The target is the transposase zinc-binding domain-containing protein of Actinobacteria bacterium 13_2_20CM_2_71_6.

Target sequence: MTGGFSGDTAAVNPIAEIFDFAGQVTGQPPTRVEIQLAVRAVCVHAAESWQHGMFCANCHVRFPCRLHRWGCRVLAAAGWSEETVAAVCADFRRTGCPPWELPPTESGTA

Starting nanobody, numbered sequentially along the chain: QVQLVESGGGLVQPGRSLRLSCAASGYTSSSYFMAWYRQAPGKQRELVASIFRSGTTNYADSVKGRFTISRDNGKNTVYLQMNSLKPEDTAVYYCNVMIDGYWGQGTQVTVSS

Structure prediction before any mutation:
Amino acid sequence: MTGGFSGDTAAVNPIAEIFDFAGQVTGQPPTRVEIQLAVRAVCVHAAESWQHGMFCANCHVRFPCRLHRWGCRVLAAAGWSEETVAAVCADFRRTGCPPWELPPTESGTA
Amino acid sequence: QVQLVESGGGLVQPGRSLRLSCAASGYTSSSYFMAWYRQAPGKQRELVASIFRSGTTNYADSVKGRFTISRDNGKNTVYLQMNSLKPEDTAVYYCNVMIDGYWGQGTQVTVSS
């Protein structure tokens, strides 16, 4: 079920709130896998402009969807800024180059 | 394990240039999503420049036109060329492999008359 756009349900810049609180987090840093999944989430579930507002490109619900918000929280905890998240999403949409894919590491597997 | 080593920091006069280096090891390729951040005493860490896996670069407004991020694939190294340095650029500069969440130890840049 997709919800329609409404000014009342679109929190005023909820993504900015995530990054405003990131400097106060003292928990364990995200794992490599969590960061990869978060980068994919923010890029795939990106904002898409429609006549009646901003919607998630993947879920078609009001942007930001739950997965985009989750990805932002993980990346904020990893030290990413809001600007960096926006830039990597824009780069992915322009180039199609998946930023969440890493080359193989040289070690770490026994 | 990924390891990052920053170098090239120092004390310089306003208007001068410095080049920071970030040598990465533990990867078999030099095409990483990497960024430079800086943190001045009492301030939050802020993004300075990033270079995406695609090769696209991004800069903070405060350094745009003065700083340049680049990558040398043959040396597995990312650089930050800092020109026209100002006292407000004084900070510890960190490089970061954005996907792995790893932070280097940082290198101090001090711009002072």
């Amino acid at each position: 079920m997709t919800g329609g756009f409404s000014g009342d349900t679109a929190a005023v810049n909820p993504i900015a709130e995530i990054f405003d609180f990131a400097g106060q987090v003292t928990g364990q840093p995200p794992t490599r896998v969590e960061i990869q999944l978060a980068v994919r989430a923010v890029c795939v579930h990106a904002a898409e402009s429609w006549q009646h507002g901003m919607f998630c490109a993947n879920c078609h619900v009001r942007f930001p969807c739950r997965l985009h918000r989750w990805g932002c929280r993980v990346l904020a905890a990893a030290g990413w800024s809001e600007e960096t998240v926006a830039a990597v999403c824009a780069d992915f949409r322009r180039t199609g180059c998946p930023p969440w894919e890493l080359p193989p590491t040289e070690s770490g597997t026994a | 394990q990924v390891q990052l080593v920053e170098s090239g920091g120092g004390l310089v006069q306003p208007g001068r240039s410095l080049r920071l280096s970030c040598a990465a090891s533990g990867y078999t390729s030099s095409s990483y999503f990497m960024a430079w951040y800086r943190q001045a005493p009492g301030k939050q860490r802020e993004l300075v420049a990033s270079i995406f896996r695609s090769g696209t670069t991004n800069y903070a407004d405060s350094v745009k036109g003065r700083f340049t991020i680049s990558r040398d694939n043959g040396k597995n190294t990312v650089y930050l060329q800092m020109n026209s340095l100002k006292p407000e650029d004084t900070a510890v500069y960190y490089c970061n492999v954005m996907i792995d969440g790893y932070w280097g130890q940082g290198t101090q840049v001090t711009v002072s008359s």

No measured binding data enter this account; every structure and outcome is a computed prediction.

## Mutant 1: positions 56 and 99

Judged against the starting design, the first incumbent, editing Thr56 to Glu and Ile99 to Tyr confers diminished predicted binding. In the incumbent, CDR2 Thr56 hydrogen-bonds to target Asp91 and Arg94, while CDR3 Ile99 rests against target Gln36, Val39, Trp80 and Leu102. The mutant cannot be placed reliably on the target. Glutamate may be repelled by Asp91 and tyrosine may crowd the isoleucine site, but the two effects cannot be separated here.

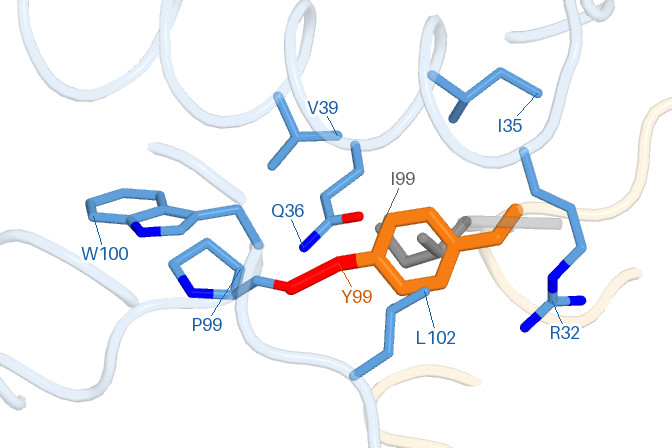
Ile99 to Tyr near target Gln36, Val39 and Leu102, with the old side chain gray, the new one orange and target residues blue. The close-ups each come from a single predicted structure, whose polar contacts are dashed; a bond that most other predictions lack is treated as absent in the text.

## Mutant 2: positions 27 and 101

For Tyr27 to Ser with Gly101 to Leu, the predicted outcome is a loss of affinity. Tyr27 in CDR1 lies against target Pro103 and Thr105, whereas Gly101 in CDR3 has no persistent contact. No dependable binding mode emerges for the mutant. Serine gives up the aromatic surface and leucine restricts a flexible backbone position, and either could contribute.

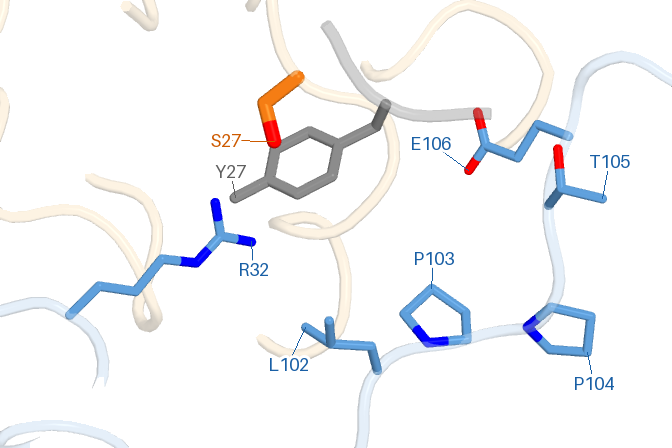
Tyr27 to Ser near target Pro103, Thr105 and Glu106.

## Mutant 3: positions 32 and 52

After Tyr32 to Arg and Phe52 to Leu, the modelled interface is plausibly more stable. In CDR1, Tyr32 lies against target Pro103; the new arginine hydrogen-bonds to that proline's backbone and contacts target Leu102. In CDR2, Leu52 keeps the phenylalanine's contacts with target Ala87, Val88 and Asp91, so a smaller hydrophobic group appears sufficient on this helix.

Binder Arg53 gains a salt bridge to target Asp91 and shifts a hydrogen bond from the backbone of target Pro98 to that of Cys97. Binder Ile99 adds contact with target Pro99, while binder Thr28 loses its hydrogen bonds to target Pro104. Neither edit can be credited alone, and both pass into the new incumbent.

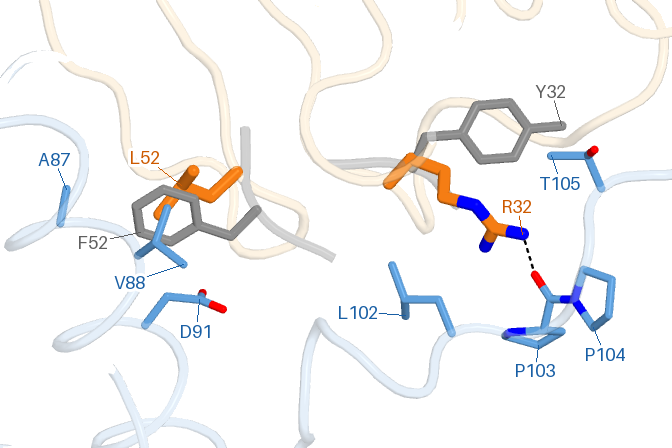
Phe52 to Leu and Tyr32 to Arg with target Ala87, Val88, Asp91, Leu102 and Pro103.

## Mutant 4: position 99

The Ile99 to Tyr mutant is predicted to be strongly detrimental. The incumbent's isoleucine nestles among target Gln36, Val39, Trp80 and Pro99, and with tyrosine the complex has no well-defined arrangement. Since this edit stands alone, it suggests that the largely nonpolar site suits a compact, branched side chain better than a long ring with a polar tip.

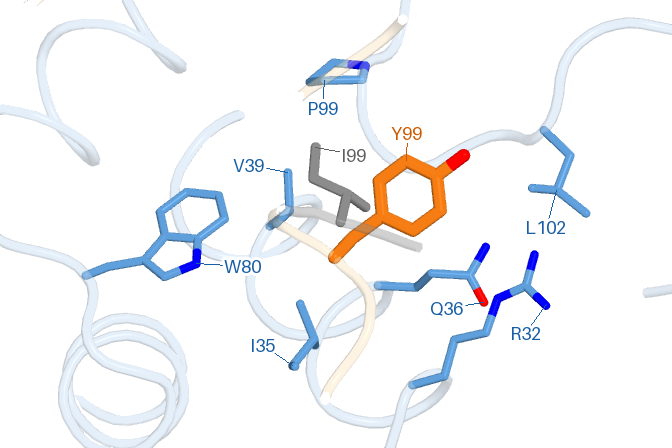
Ile99 to Tyr among target Gln36, Val39, Trp80 and Pro99.

## Mutant 5: positions 52 and 100

Relative to the incumbent, Leu52 to Thr with Asp100 to Arg confers greatly diminished predicted binding. Leu52 covers target Ala87, Val88 and Asp91, and CDR3 Asp100 only grazes target Arg32 and Thr105. The mutant's position on the target is uncertain. Threonine offers less nonpolar surface, and the charge reversal could bring repulsion from target Arg32.

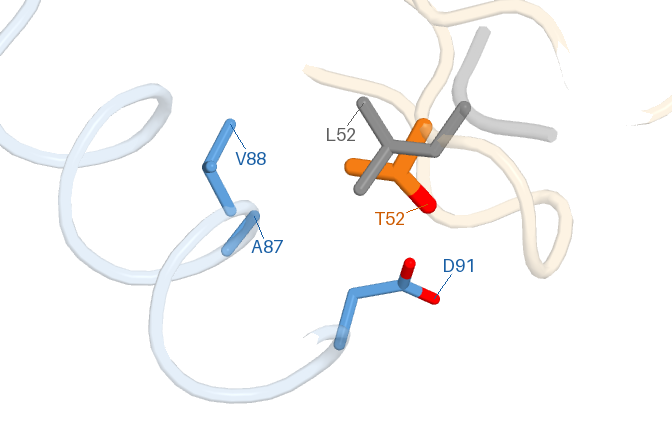
Leu52 to Thr beside target Ala87, Val88 and Asp91.

## Mutant 6: position 53

Arg53 to Ile gives a predicted loss of affinity. This CDR2 arginine forms a salt bridge with target Asp91, hydrogen-bonds to the backbone of target Cys97, and lies along Cys97 and Pro99. Isoleucine maintains no contact with the target. It has neither the reach nor the charged, hydrogen-bonding tip of arginine, which probably accounts for the loss.

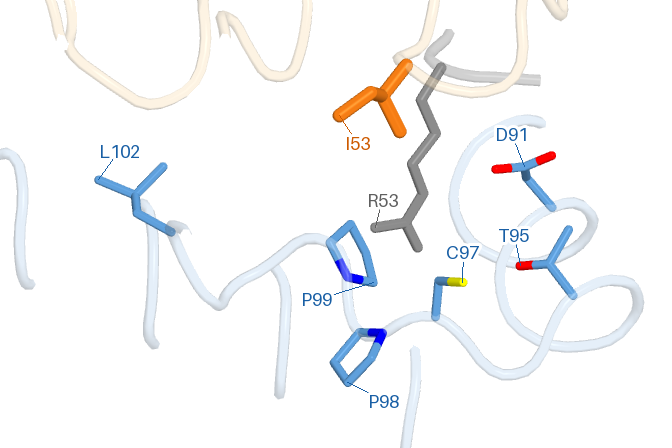
Arg53 to Ile near target Asp91, Cys97 and Pro99.

## Mutant 7: positions 26 and 100

With Gly26 to Lys and Asp100 to Asn, the modelled interface is plausibly much less stable. Gly26 in CDR1 makes a backbone-to-backbone hydrogen bond with target Glu106, and Asp100 sits at the margin of target Arg32 and Thr105. The mutant yields no trustworthy complex. Lysine may disfavor the backbone shape that glycine allows, while asparagine removes a negative charge near target Arg32.

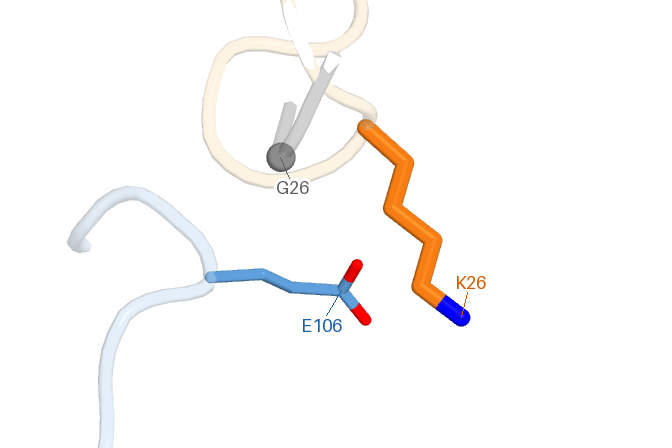
Gly26 to Lys near target Glu106, with the mutant overlaid on the earlier design's pose.

## Mutant 8: positions 26 and 27

The mutant carrying Gly26 to Glu and Tyr27 to Leu is predicted to be detrimental. Gly26's backbone bond to target Glu106 and Tyr27's contact with target Thr105 both disappear, and neither new residue engages the target. Binder Arg32, Phe33 and Ile99 also lose contact with target Leu102, Val88 and Gln36, respectively. The disturbance thus seems to spread beyond the edited stretch of CDR1.

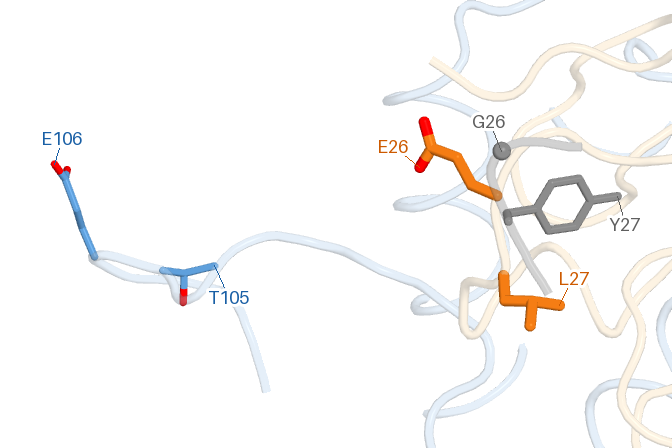
Gly26 to Glu and Tyr27 to Leu near target Thr105 and Glu106.

## Mutant 9: position 53

Judged against the incumbent, Arg53 to Met confers sharply diminished predicted binding, and the mutant has no reliable placement. Methionine is long and flexible, but it cannot reproduce arginine's salt bridge to target Asp91 or its hydrogen bond to the target Cys97 backbone. Together with the isoleucine result, this suggests that hydrophobic bulk cannot substitute for those polar interactions.

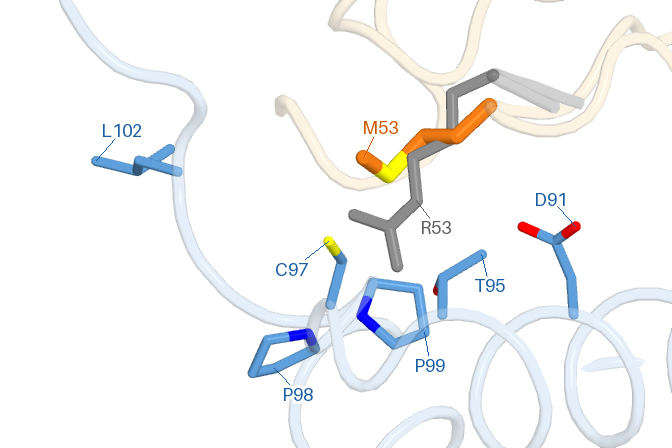
Arg53 to Met near target Asp91, Cys97 and Pro99.

## Mutant 10: positions 52 and 102

For Leu52 to Phe with Tyr102 to His, the predicted outcome is a large loss of affinity. Leu52 lies on target Ala87, Val88 and Asp91, while CDR3 Tyr102 merely brushes target Arg32 and Thr105. The mutant's binding mode is unresolved. Phenylalanine made the same contacts as leucine in the starting design, so its return is not an obvious explanation, and the histidine may contribute.

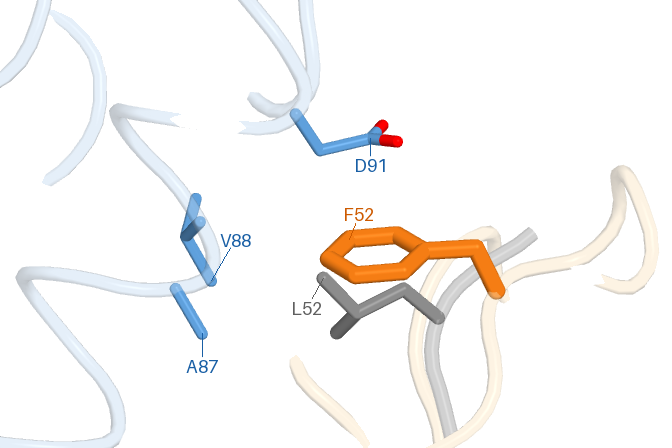
Leu52 to Phe beside target Ala87, Val88 and Asp91.

## Mutant 11: position 27

The modelled interface after Tyr27 to Phe is plausibly more stable. Removing the hydroxyl replaces contact with target Thr105 by a glancing approach to target Glu106. Elsewhere, the backbone of binder Asp100 gains a hydrogen bond to target Arg32, while binder Arg32 loses contact with target Leu102. The ring's own contacts do not explain the gain, which may be indirect. This mutant becomes the incumbent.

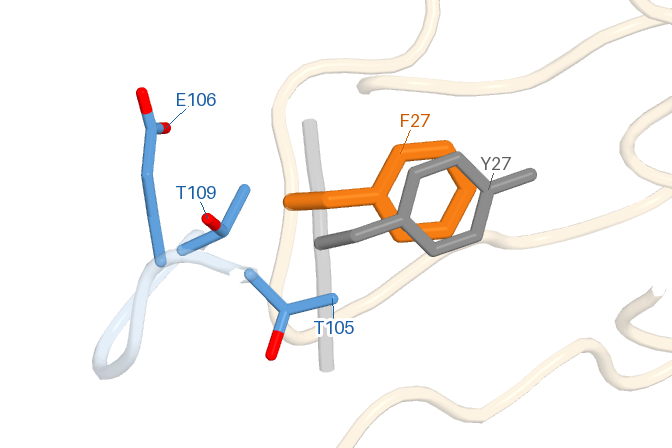
Tyr27 to Phe near target Thr105 and Glu106.

## Mutant 12: positions 54 and 101

The combination of Ser54 to Thr and Gly101 to Asn is predicted to be beneficial. In the incumbent, CDR2 Ser54 only skims target Asp91 and Arg94. Threonine both hydrogen-bonds to Asp91 and presses against it, perhaps because its extra methyl group helps position the hydroxyl. Gly101 scarcely reaches target Arg32, whereas asparagine contacts both that residue and target Ile35. Binder Arg53 also gains a hydrogen bond to target Thr95. The edits are not separated, and both enter the incumbent.

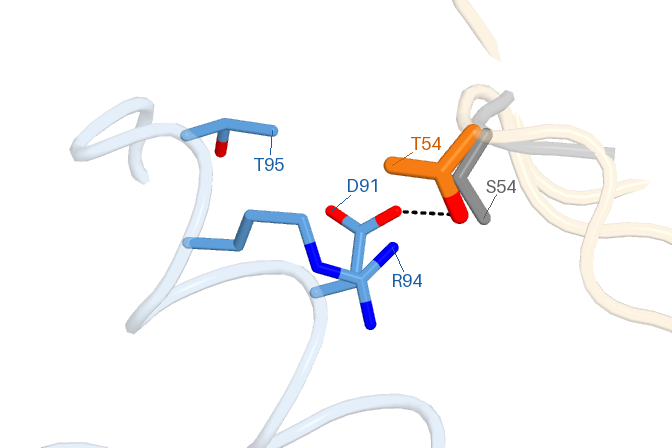
Ser54 to Thr beside target Asp91, Arg94 and Thr95.

## Mutant 13: positions 30 and 32

Compared with the incumbent, Ser30 to Asn with Arg32 to Tyr confers greatly diminished predicted binding. CDR1 position 30 has no lasting target contact with either residue. Binder Arg32 lies against target Pro103 and hydrogen-bonds to its backbone, but tyrosine retains only marginal contact. Binder Asp100 also loses its backbone bond to target Arg32, although binder Phe27 picks up target Thr105. The lost hydrogen bonds are a plausible cause.

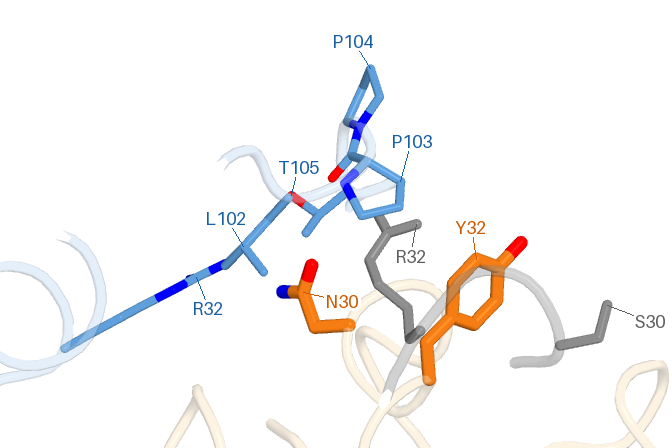
Arg32 to Tyr and Ser30 to Asn near target Leu102, Pro103 and Pro104.

## Mutant 14: positions 27 and 32

Phe27 to Tyr with Arg32 to Tyr gives a large predicted loss of affinity. Tyr27 reaches target Pro103, whereas Phe27 has no stable contact. Tyr32 also rests on Pro103 but lacks arginine's hydrogen bond to its backbone, and binder Arg53 loses its packing against target Asp91. Two rings on the proline apparently do not compensate for these losses.

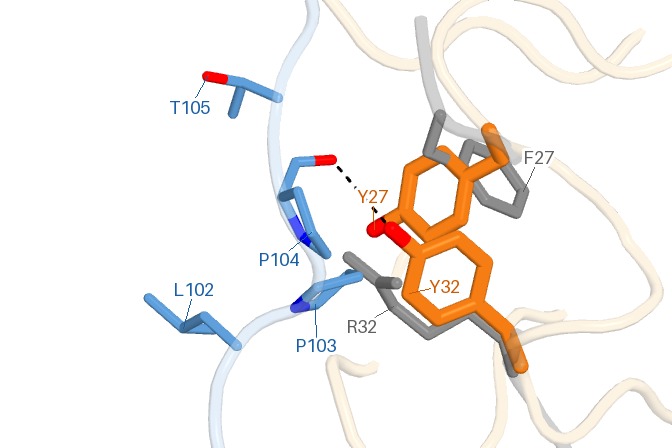
Arg32 to Tyr and Phe27 to Tyr near target Leu102, Pro103 and Thr105.

## Mutant 15: positions 50 and 100

Following Ser50 to Glu and Asp100 to Val, the modelled interface is plausibly far less stable. Ser50 in CDR2 lightly touches target Thr84, and Asp100 hydrogen-bonds through its backbone to target Arg32. No convincing complex is obtained for the mutant. Glutamate may be too large or too charged for its site. Valine could in principle keep the backbone bond, but it removes the negative charge and may reshape CDR3.

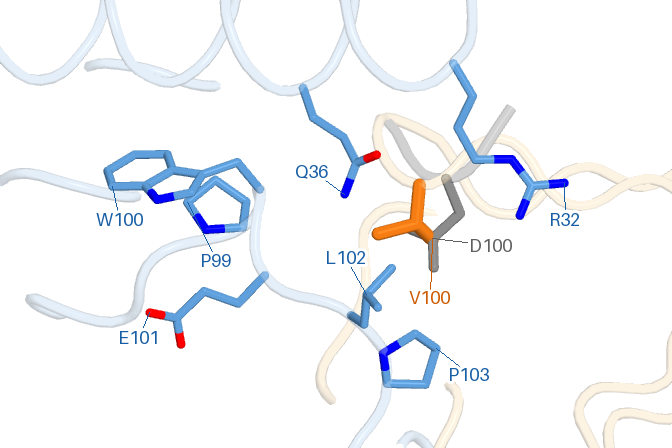
Asp100 to Val near target Arg32, Gln36 and Leu102.

## Mutant 16: positions 32 and 57

The Arg32 to Tyr, Thr57 to Ala mutant is predicted to be detrimental. CDR2 position 57 makes no regular target contact before or after. Tyr32 lies against target Leu102 and Pro103 but again lacks the hydrogen bond to the Pro103 backbone. That missing bond is the likelier explanation, although an indirect effect of the alanine is possible.

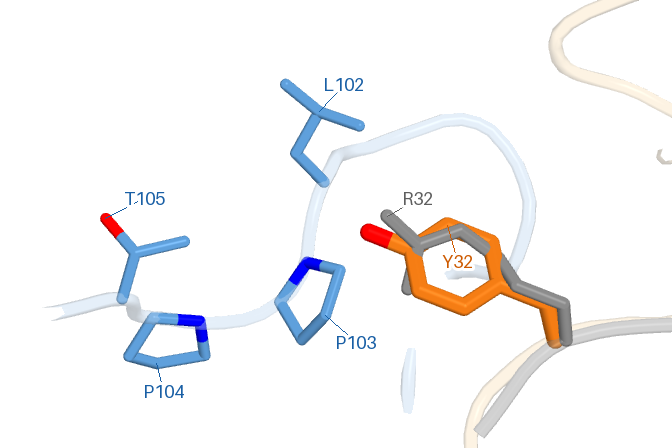
Arg32 to Tyr beside target Leu102 and Pro103.

## Mutant 17: positions 33 and 54

Against the incumbent, Phe33 to Leu with Thr54 to His confers diminished predicted binding. Phe33 in CDR1 spans target Val88, Asp91 and Pro99, whereas leucine reaches only Val88. His54 contacts target Asp91 and Thr95 without threonine's hydrogen bond to Asp91. Binder Arg53 loses its packing on Asp91 and its bond to Thr95, while framework Tyr37 gains contact with target Gly79. The pair appears to loosen the network around Asp91.

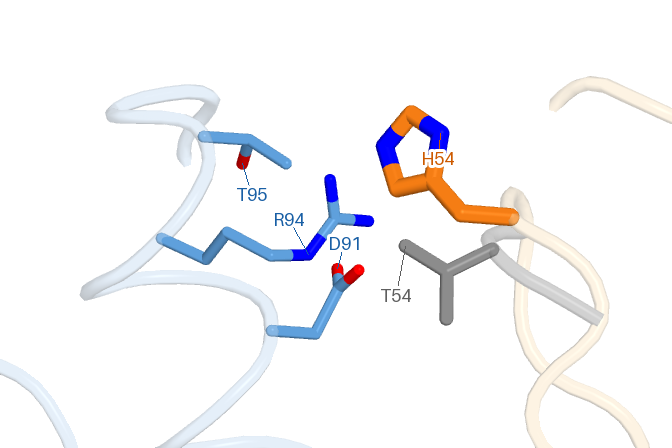
Thr54 to His beside target Asp91, Arg94 and Thr95.

## Mutant 18: positions 32 and 33

For Arg32 to Tyr with Phe33 to Leu, the predicted outcome is a large loss of affinity. Tyr32 contacts target Leu102 and Pro103 without the hydrogen bond, and Leu33 keeps target Val88 and Pro99 but not Asp91. Binder Tyr37 and Arg53 lose hydrogen bonds to the target Ala78 backbone and Thr95, respectively, and binder Ile99 leaves target Gln36. These losses seem to outweigh a new salt bridge from binder Asp100 to target Arg32 and contact between binder Leu52 and target Asp91.

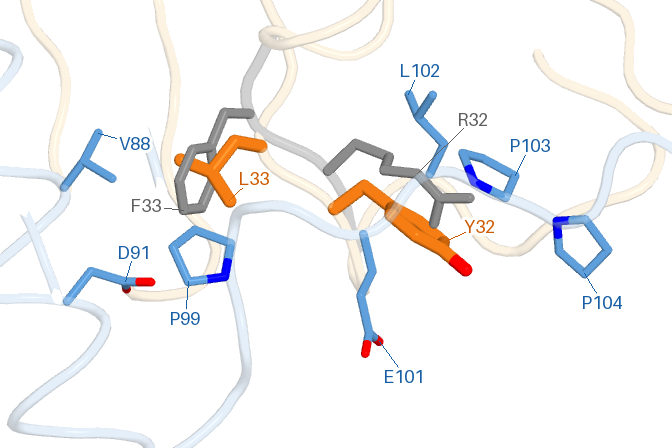
Arg32 to Tyr and Phe33 to Leu with target Val88, Asp91, Pro99, Leu102 and Pro103.

## Mutant 19: positions 27 and 52

With Phe27 to Glu and Leu52 to Lys, the modelled interface is plausibly much less stable. Phe27 has no consistent target contact, while Leu52 sits on target Ala87 and Val88. The mutant cannot be positioned with confidence. Lysine brings a charge to a nonpolar patch, which nearby target Asp91 may not offset, and glutamate could alter the shape of CDR1.

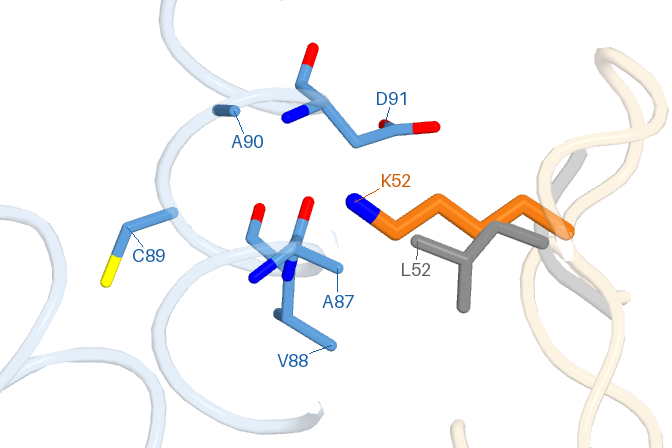
Leu52 to Lys near target Ala87, Val88 and Asp91, with the mutant overlaid on the earlier design's pose.

## What the predictions favor

The best design overall is mutant 12, which carries Tyr27 to Phe, Tyr32 to Arg, Phe52 to Leu, Ser54 to Thr and Gly101 to Asn. It is predicted to bind far better than the starting design, with moderate confidence in the modelled interface.

Final sequence: QVQLVESGGGLVQPGRSLRLSCAASGFTSSSRFMAWYRQAPGKQRELVASILRTGTTNYADSVKGRFTISRDNGKNTVYLQMNSLKPEDTAVYYCNVMIDNYWGQGTQVTVSS

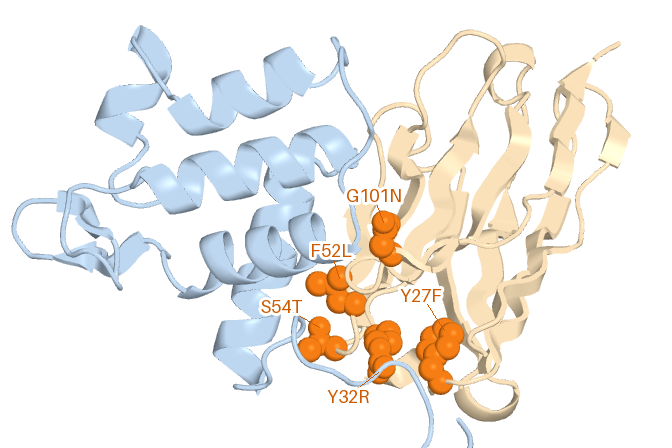
The whole final complex, with the target pale blue, the binder pale orange and side chains that differ from the start as orange spheres.

The predictions favor polar partners for target Asp91 and the loop that follows its helix. Binder Arg53 supplies a salt bridge to Asp91 and hydrogen bonds to Thr95 and the Cys97 backbone, supported by a small hydroxyl-bearing residue, Thr54. Binder Arg32 bonds to the target Pro103 backbone. Every return to tyrosine there lowers predicted binding, though always alongside a second edit.

The nonpolar surfaces favor hydrophobic side chains of suitable size: binder Leu52 on target Ala87 and Val88, Phe33 across target Val88 and Pro99, Met98 on target Trp80, and Ile99 among target Gln36, Val39, Trp80 and Pro99. Binder Asp100 and Asn101 engage target Arg32, and framework Tyr37 bonds to the target Ala78 backbone. Phenylalanine is preferred to tyrosine at binder position 27, for reasons its contacts leave unclear.

The clearest things to avoid in the binder, each shown by a single edit, are nonpolar replacements for Arg53 and tyrosine in place of Ile99. Paired edits argue more tentatively against polar or charged residues at position 52, a smaller side chain at 33, and replacing Gly26 or Asp100.